# Nanobody mutations against a bacterial transcriptional regulator

The target was a bacterial transcriptional regulator, possibly a single domain of it: MTKEDAGSPPAGEGEKTPLIEYPSVYTFKVMGAQGAGFVEHVRELFKRFLGTELSPDSIREQPSSKGKYVSLSVSVYLLSEEQRRAIYDGLHKDERVIYYL

The starting nanobody, numbered sequentially along its chain, was: QVQLQESGGGLVQAGGSLRLSCAASGRTSSIRRMGWYRQAPGKEREFVATILRDGYTLYADSVKGRFTISRDNAKNTVYLQMNSLKPEDTAVYYCAALYAEIDDDDDEFEPSEYWGQGTQVTVSS

Predicted structure:
Amino acid sequence: MTKEDAGSPPAGEGEKTPLIEYPSVYTFKVMGAQGAGFVEHVRELFKRFLGTELSPDSIREQPSSKGKYVSLSVSVYLLSEEQRRAIYDGLHKDERVIYYL
Amino acid sequence: QVQLQESGGGLVQAGGSLRLSCAASGRTSSIRRMGWYRQAPGKEREFVATILRDGYTLYADSVKGRFTISRDNAKNTVYLQMNSLKPEDTAVYYCAALYAEIDDDDDEFEPSEYWGQGTQVTVSS
Repeated sequence: MTKEDAGSPPAGEGEKTPLIEYPSVYTFKVMGAQGAGFVEHVRELFKRFLGTELSPDSIREQPSSKGKYVSLSVSVYLLSEEQRRAIYDGLHKDERVIYYL
Repeated sequence: QVQLQESGGGLVQAGGSLRLSCAASGRTSSIRRMGWYRQAPGKEREFVATILRDGYTLYADSVKGRFTISRDNAKNTVYLQMNSLKPEDTAVYYCAALYAEIDDDDDEFEPSEYWGQGTQVTVSS
């Protein structure tokens, strides 16, 4: 069961998972190849995830230290763990997202 | 840097179970996620499961309900419990880690992928 990460983790079998209290601001790190349109691609992607447009201040962009990637910090007001899971699933399936954290 | 060591592969009859392990060593504190991928002969490597740093898990649709990824942070090890195995699960299974250093001011970082050597899983009918 991965939809809700609440309850008692088994002793000695795995890391205790911290509970995120909702609603809260959560920052996704999303990385793609350096090139035109990735910021707009991610903005459109999150618009589909959320049903509303992100504000311009919700995305912070920086190139990677070696210039291979552009890294975006996308701040989202999350309402539930199910929403967070849906966003990670969407990031995982997107062809232009090379890494997500 | 990070090294990954897989174990637990083998031959099993359809309907059976196997548990794969992947132990990470080296600079493991900067691992941001770990996961399992597989590659069957003549096919591209495909995603199986991943576990994020905060413990959240994601699965490929083809394995949901049958496979469970878990992690033991004290041993820097992730596991893949594979139940109800089918011949279509036959593949080389690879452990992968996404490594990235992110400092406190959210500055530049360079992500790297590390891969294990792979372990063969063969499911006979």

Every structure and binding outcome discussed here was computed, not measured.

## R32N, R33P and P111R

The mutant combining R32N, R33P and P111R was a poorer predicted binder than the starting design, which remained the reference. In the binder's CDR1, R32 had rested against target L101 and R33 had hydrogen-bonded to target Y100. In CDR3, P111 had nestled against target M31, Y69 and Y99. The mutant could not be placed reliably on the target, and no single mutation could be blamed.

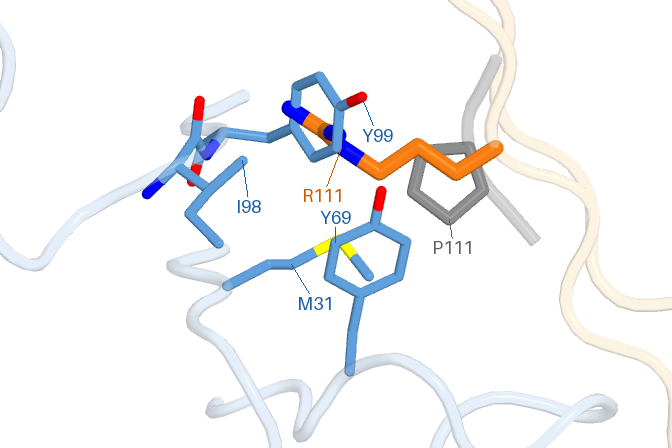
P111R overlaid on the reference pose, with the old side chain gray, the new one orange, and target M31, Y69, I98 and Y99 blue. Throughout, dashed lines are the polar contacts of just the one model drawn; some don't hold up in repeat predictions, and the text doesn't count them.

## R33L, T50L and F109W

Together, R33L, T50L and F109W were predicted to be harmful, and no dependable complex emerged. Binder T50, in CDR2, had only grazed target Y100, while F109, in CDR3, had lain against target K29, M31 and L101. Leucine cannot make the side-chain hydrogen bonds of binder R33, but that loss could not be separated from the added bulk at the other positions.

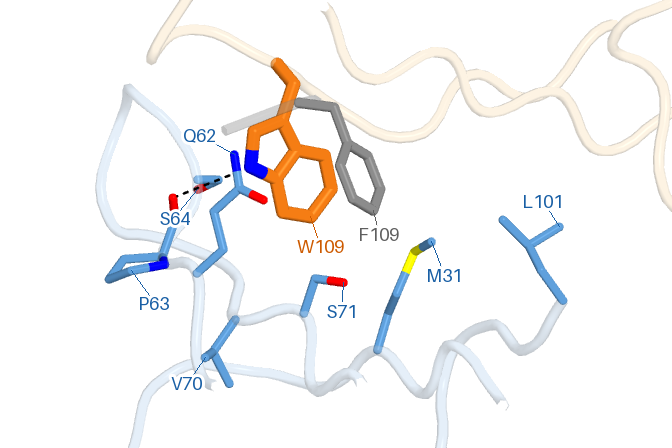
F109W among target M31, Q62, P63, S64, S71 and L101.

## R33E

With R33E alone, predicted binding was weaker. The binder's arginine had leaned on target Y100 and hydrogen-bonded to both its backbone and its side chain, whereas the mutant had no well-defined position. Glutamate is shorter, oppositely charged and unable to donate side-chain hydrogen bonds, so it probably could not hold this target strand.

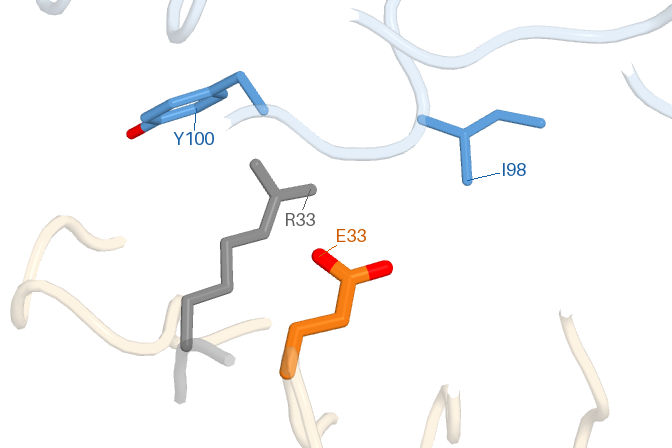
R33E beside target I98 and Y100.

## Y56E

Y56E, in CDR2, gave a poorer predicted binder, with no reliable docking geometry. The tyrosine had lain along a target helix, against E81, R84, R85 and Y88. The target arginines might seem to invite an acid, but the result suggested that a broad aromatic surface mattered more. Target E81 may also have repelled the new charge.

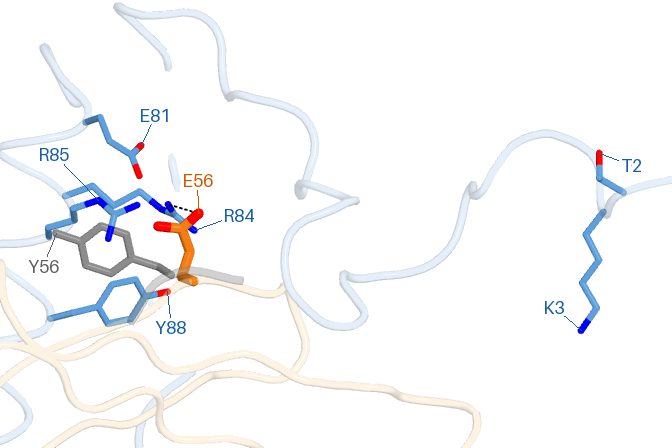
Y56E with target E81, R84, R85 and Y88.

## E113R

The CDR3 charge reversal E113R was predicted to be harmful. Binder E113 had rested on target Y99, and the mutant's placement was uncertain. No salt bridge had been present to lose, so the contacts offered little explanation.

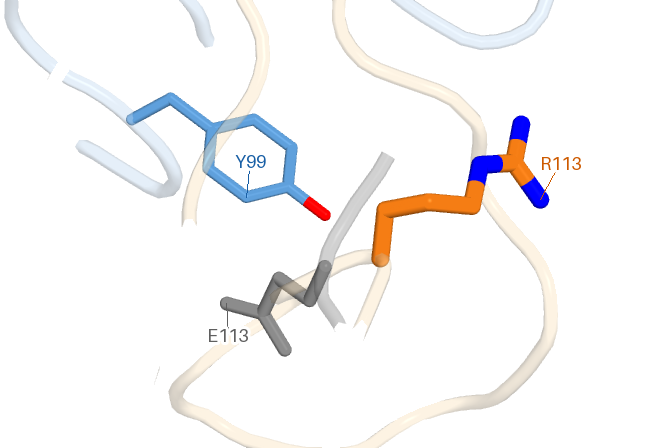
E113R overlaid on the reference pose, next to target Y99.

## A100V

A100V strengthened predicted binding, and this mutant became the reference. The CDR3 alanine had made no lasting contact, while valine just reached target M31, perhaps extending a hydrophobic patch.

Other contacts adjusted too. Binder L52 gained target L101, and binder F109 exchanged that residue for target P63 and S64. Binder E108 left target S65, and binder R33 lost its hydrogen bond to the side chain of target Y100 while keeping the bond to its backbone.

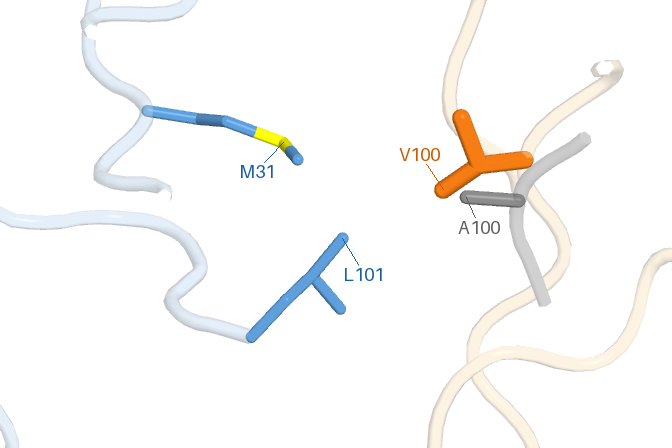
A100V near target M31 and L101.

## D54S

D54S, in CDR2, was predicted to be helpful and joined A100V in the reference. The aspartate had formed a salt bridge with target R84, whereas serine only brushed target T17 and R84. The contacts did not explain the gain. One possibility is that the salt bridge had not repaid the cost of stripping water from its charges.

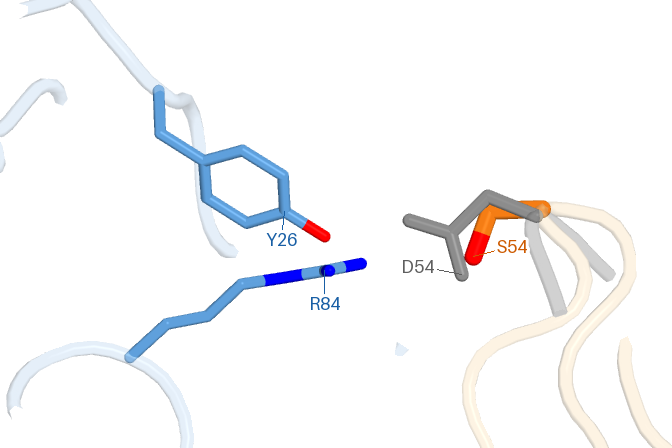
D54S beside target Y26 and R84.

## Y59W, I102T and F109Y

Combining Y59W, I102T and F109Y made predicted binding much weaker. Binder W59 gained a contact with target R85, while T102 lost the isoleucine's light touch on target K29 and M31. Binder F109 had sat among target M31, P63, S64 and S71, with its backbone hydrogen-bonded to S65; tyrosine merely rested against S65.

The nanobody shifted, and binder E113 left target Y99. New polar contacts, including a salt bridge from binder E108 to target K29, evidently did not compensate. This mutant alone could not show which mutation was responsible.

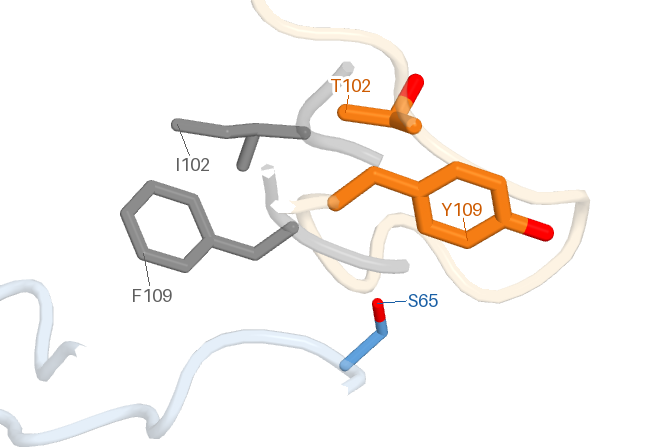
F109Y and I102T with target S65, the reference binder overlaid on the new pose.

## R33E with V100 and S54 present

On the updated reference, R33E produced a much poorer predicted binder that lacked a trustworthy placement. Binder R33 had been hydrogen-bonded to the backbone of target Y100. Modest as that contact looked, it may have fixed CDR1 against the target strand in a way that glutamate could not.

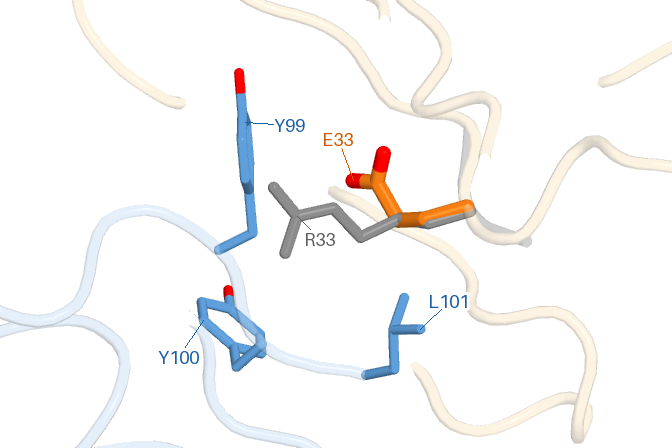
R33E overlaid on the reference pose, with target Y99, Y100 and L101.

## E110W

E110W, in CDR3, was predicted to be very harmful. The glutamate had lain against target K66 and hydrogen-bonded to its backbone, and the mutant yielded no convincing complex. A carboxylate can accept hydrogen bonds from a loop's backbone amides, a role that the bulky indole presumably could not fill.

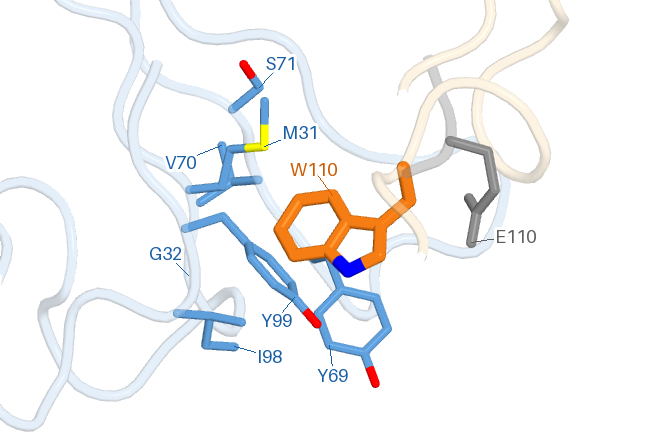
E110W with target M31, Y69, S71 and Y99.

## F109Y

F109Y by itself greatly weakened predicted binding. Binder residue 109 again lost target M31, P63, S64 and S71, along with its hydrogen bonds to S65, which it still touched. The nanobody moved, binder E108 paired with target K29, and binder E113 lost its hydrogen bond to target Y99. A single added hydroxyl was thus enough for a large loss, possibly because it was poorly accommodated where the phenyl ring had sat.

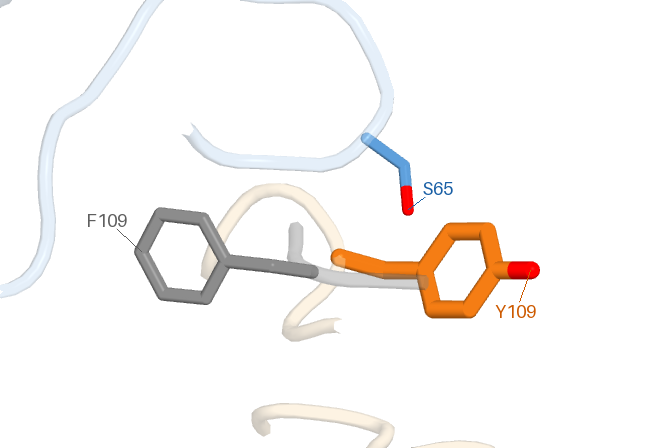
F109Y near target S65, the reference binder overlaid on the new pose.

## D106S

The D106S mutant was a poorer predicted binder. Both aspartate and serine at this CDR3 position made only glancing contact with target Q62. The nanobody's pose changed, but the local contacts did not account for the loss.

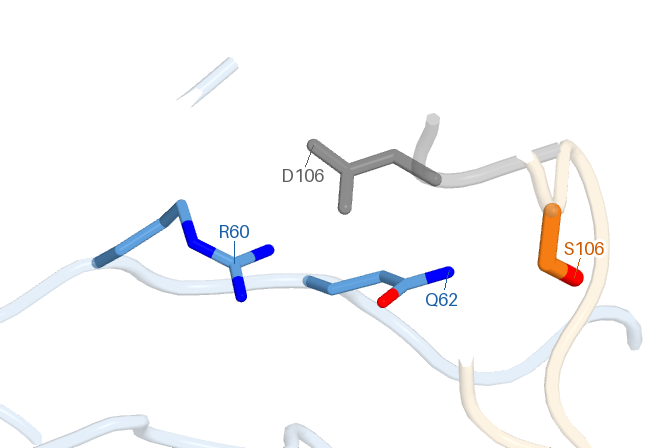
D106S beside target R60 and Q62.

## T50V, I102Y and F109M

T50V, I102Y and F109M together gave a better predicted binder, and all three were carried into the reference. Binder V50 grazed target Y100 as threonine had. Binder Y102 hydrogen-bonded to target K29, which isoleucine had scarcely reached. Binder M109 gave up most of the phenylalanine's contacts and rested on target S65.

In the shifted pose, binder R33 met target L101, binder L58 met target D89, and binder E108 formed a salt bridge with target K29, while binder E113 lost its hydrogen bond to target Y99. Fuller engagement of the target lysine may have helped, but no mutation could be credited individually.

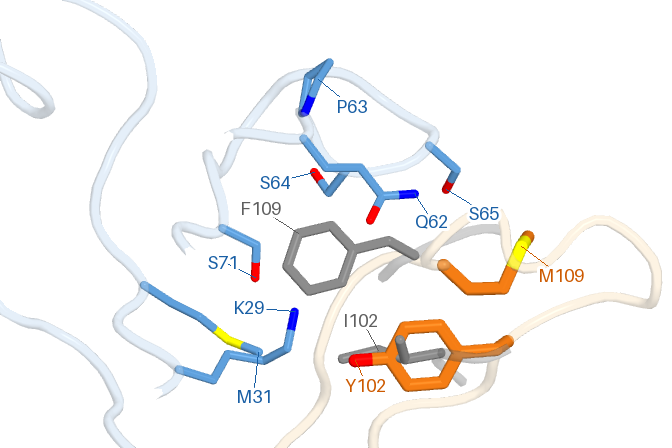
F109M and I102Y with target K29, M31, Q62 to S65, and S71.

## M109F

The reversion M109F was predicted to be harmless but brought no gain, so the reference kept methionine. Phenylalanine contacted target M31, Q62 to S64 and Y69 to S71, and its backbone hydrogen-bonded to that of S65. Meanwhile, binder Y56 and T57 lost hydrogen bonds to target R85, and binder L58 left target D89. Gains in CDR3 seemed to be offset in CDR2. Since methionine did as well while touching only target S65, sparse contacts alone could not explain the earlier tyrosine result.

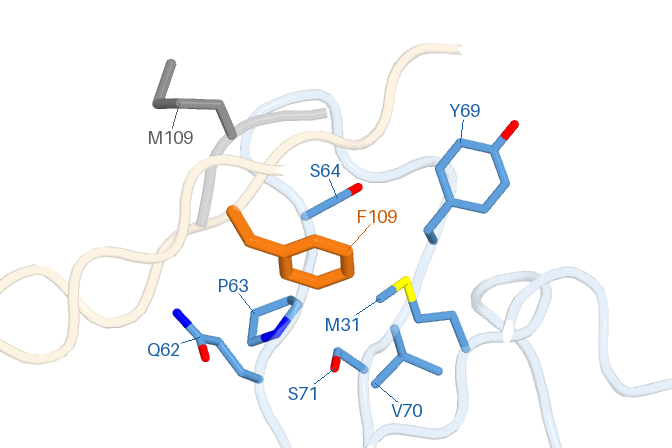
M109F among target M31, Q62 to S64, and Y69 to S71.

## D106R, E110D and E113Y

Predicted binding was much weaker with D106R, E110D and E113Y, and the complex was poorly defined. The backbone of binder D106 had bonded to target Q62, and binder E113 had touched target Y99. Binder E110 had formed a hydrogen-bond network across the target loop from S64 to K68. Aspartate may have been too short for that network, though either accompanying mutation could have contributed.

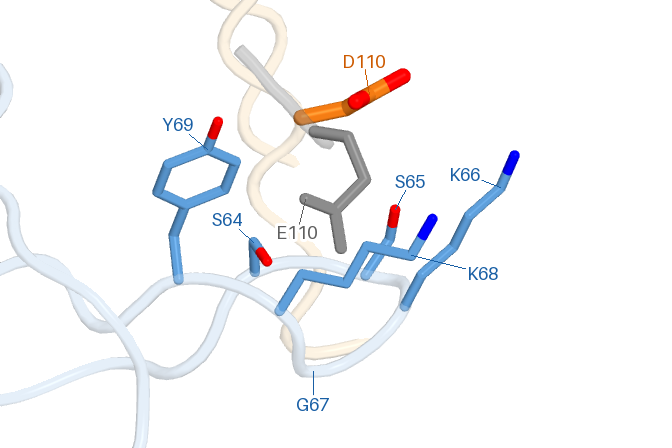
E110D overlaid on the reference pose, with target S64 to Y69.

## R33Y

R33Y was predicted to be highly harmful and left the nanobody without a reliable position. Binder R33 had hydrogen-bonded to the backbone of target Y100 and lain against L101. Tyrosine can also donate a hydrogen bond, but its rigid ring probably could not reproduce the reach and geometry of arginine.

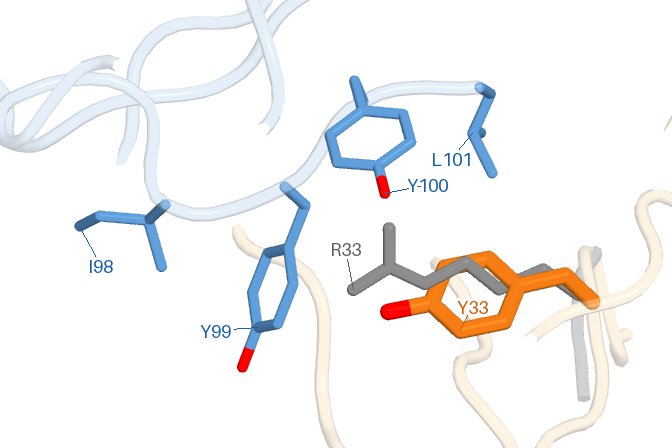
R33Y overlaid on the reference pose, with target I98 to L101.

## S54Y

S54Y made a poorer predicted binder. Serine had only skimmed target Y26 and R84, whereas tyrosine pressed against target I20 and Y26. Binder L52 also gained target Y100, but binder V100 left target M31, and hydrogen bonds from binder Y56 and E110 to target R85 and G67, respectively, disappeared. The large ring may have made its local contacts at the expense of the wider fit.

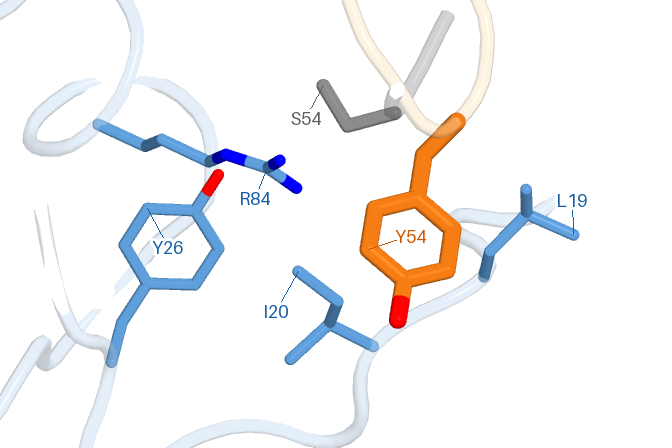
S54Y with target L19, I20, Y26 and R84, the reference binder overlaid on the new pose.

## P111Y

With P111Y, predicted binding was far weaker. Proline had fitted against target M31, Y69 and Y99; tyrosine exchanged the Y69 contact for a hydrogen bond to target S71. The nanobody shifted, separating binder R33 from target L101 and breaking the hydrogen bonds from binder Y56 and T57 to target R85. Proline's compactness and rigidity probably helped shape CDR3 so that the other loops could seat.

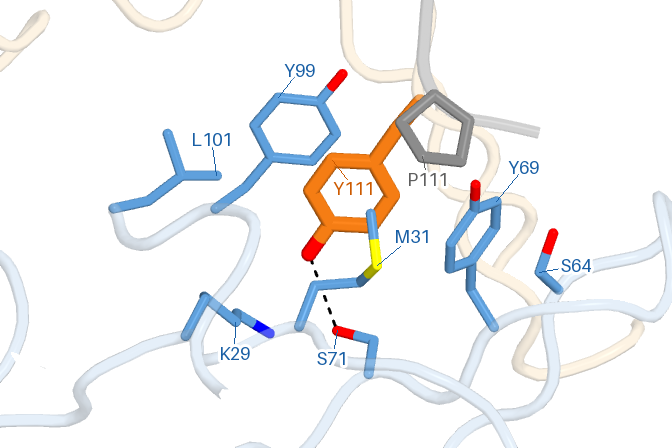
P111Y among target M31, Y69, S71 and Y99.

## E110L

E110L was predicted to be harmful. Leucine touched target Y69 but lost the glutamate's hydrogen bonds to target S64, S65 and the backbone of K66, G67 and K68. Binder M109 and R33 also lost contact with target S65 and L101, respectively, although binder E108 gained a backbone bond to target P63. As with tryptophan, the likely problem was the absence of a side-chain acceptor.

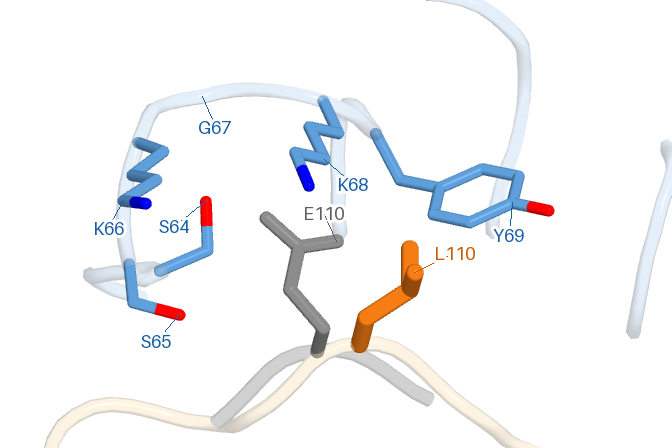
E110L beside target S64 to Y69.

## The resulting design

The best design carried T50V, D54S, A100V, I102Y and F109M, and was a much better predicted binder than the start, with a confidently modelled interface.

Its sequence was: QVQLQESGGGLVQAGGSLRLSCAASGRTSSIRRMGWYRQAPGKEREFVAVILRSGYTLYADSVKGRFTISRDNAKNTVYLQMNSLKPEDTAVYYCAALYVEYDDDDDEMEPSEYWGQGTQVTVSS

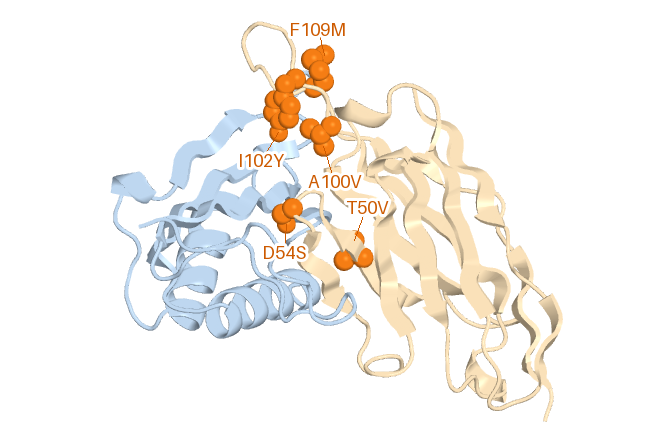
The final complex, with the target pale blue, the binder pale orange, and side chains that differ from the start as orange spheres.

## What this target wants from a binder

The predictions favored four binder anchors: arginine at 33 to bond to the backbone of target Y100, tyrosine at 56 along target R84, R85 and Y88, glutamate at 110 to engage the target loop from S64 to K68, and proline at 111 against target M31, Y69 and Y99.

Elsewhere on the binder, they favored a small neutral residue at 54, valine at 100 beside target M31, and keeping the acids at 106 and 113. Methionine and phenylalanine served about equally at 109. Binder Y102 and E108 supplied polar partners for target K29, though neither was tested alone.

The predictions disfavored charge reversal at binder 33 or 113, an acid at 56, hydrophobic residues at 110, and tyrosine at 33, 54, 109 or 111. Extra local contacts tended to bring no benefit when CDR2 lost its hydrogen bonds to the target helix.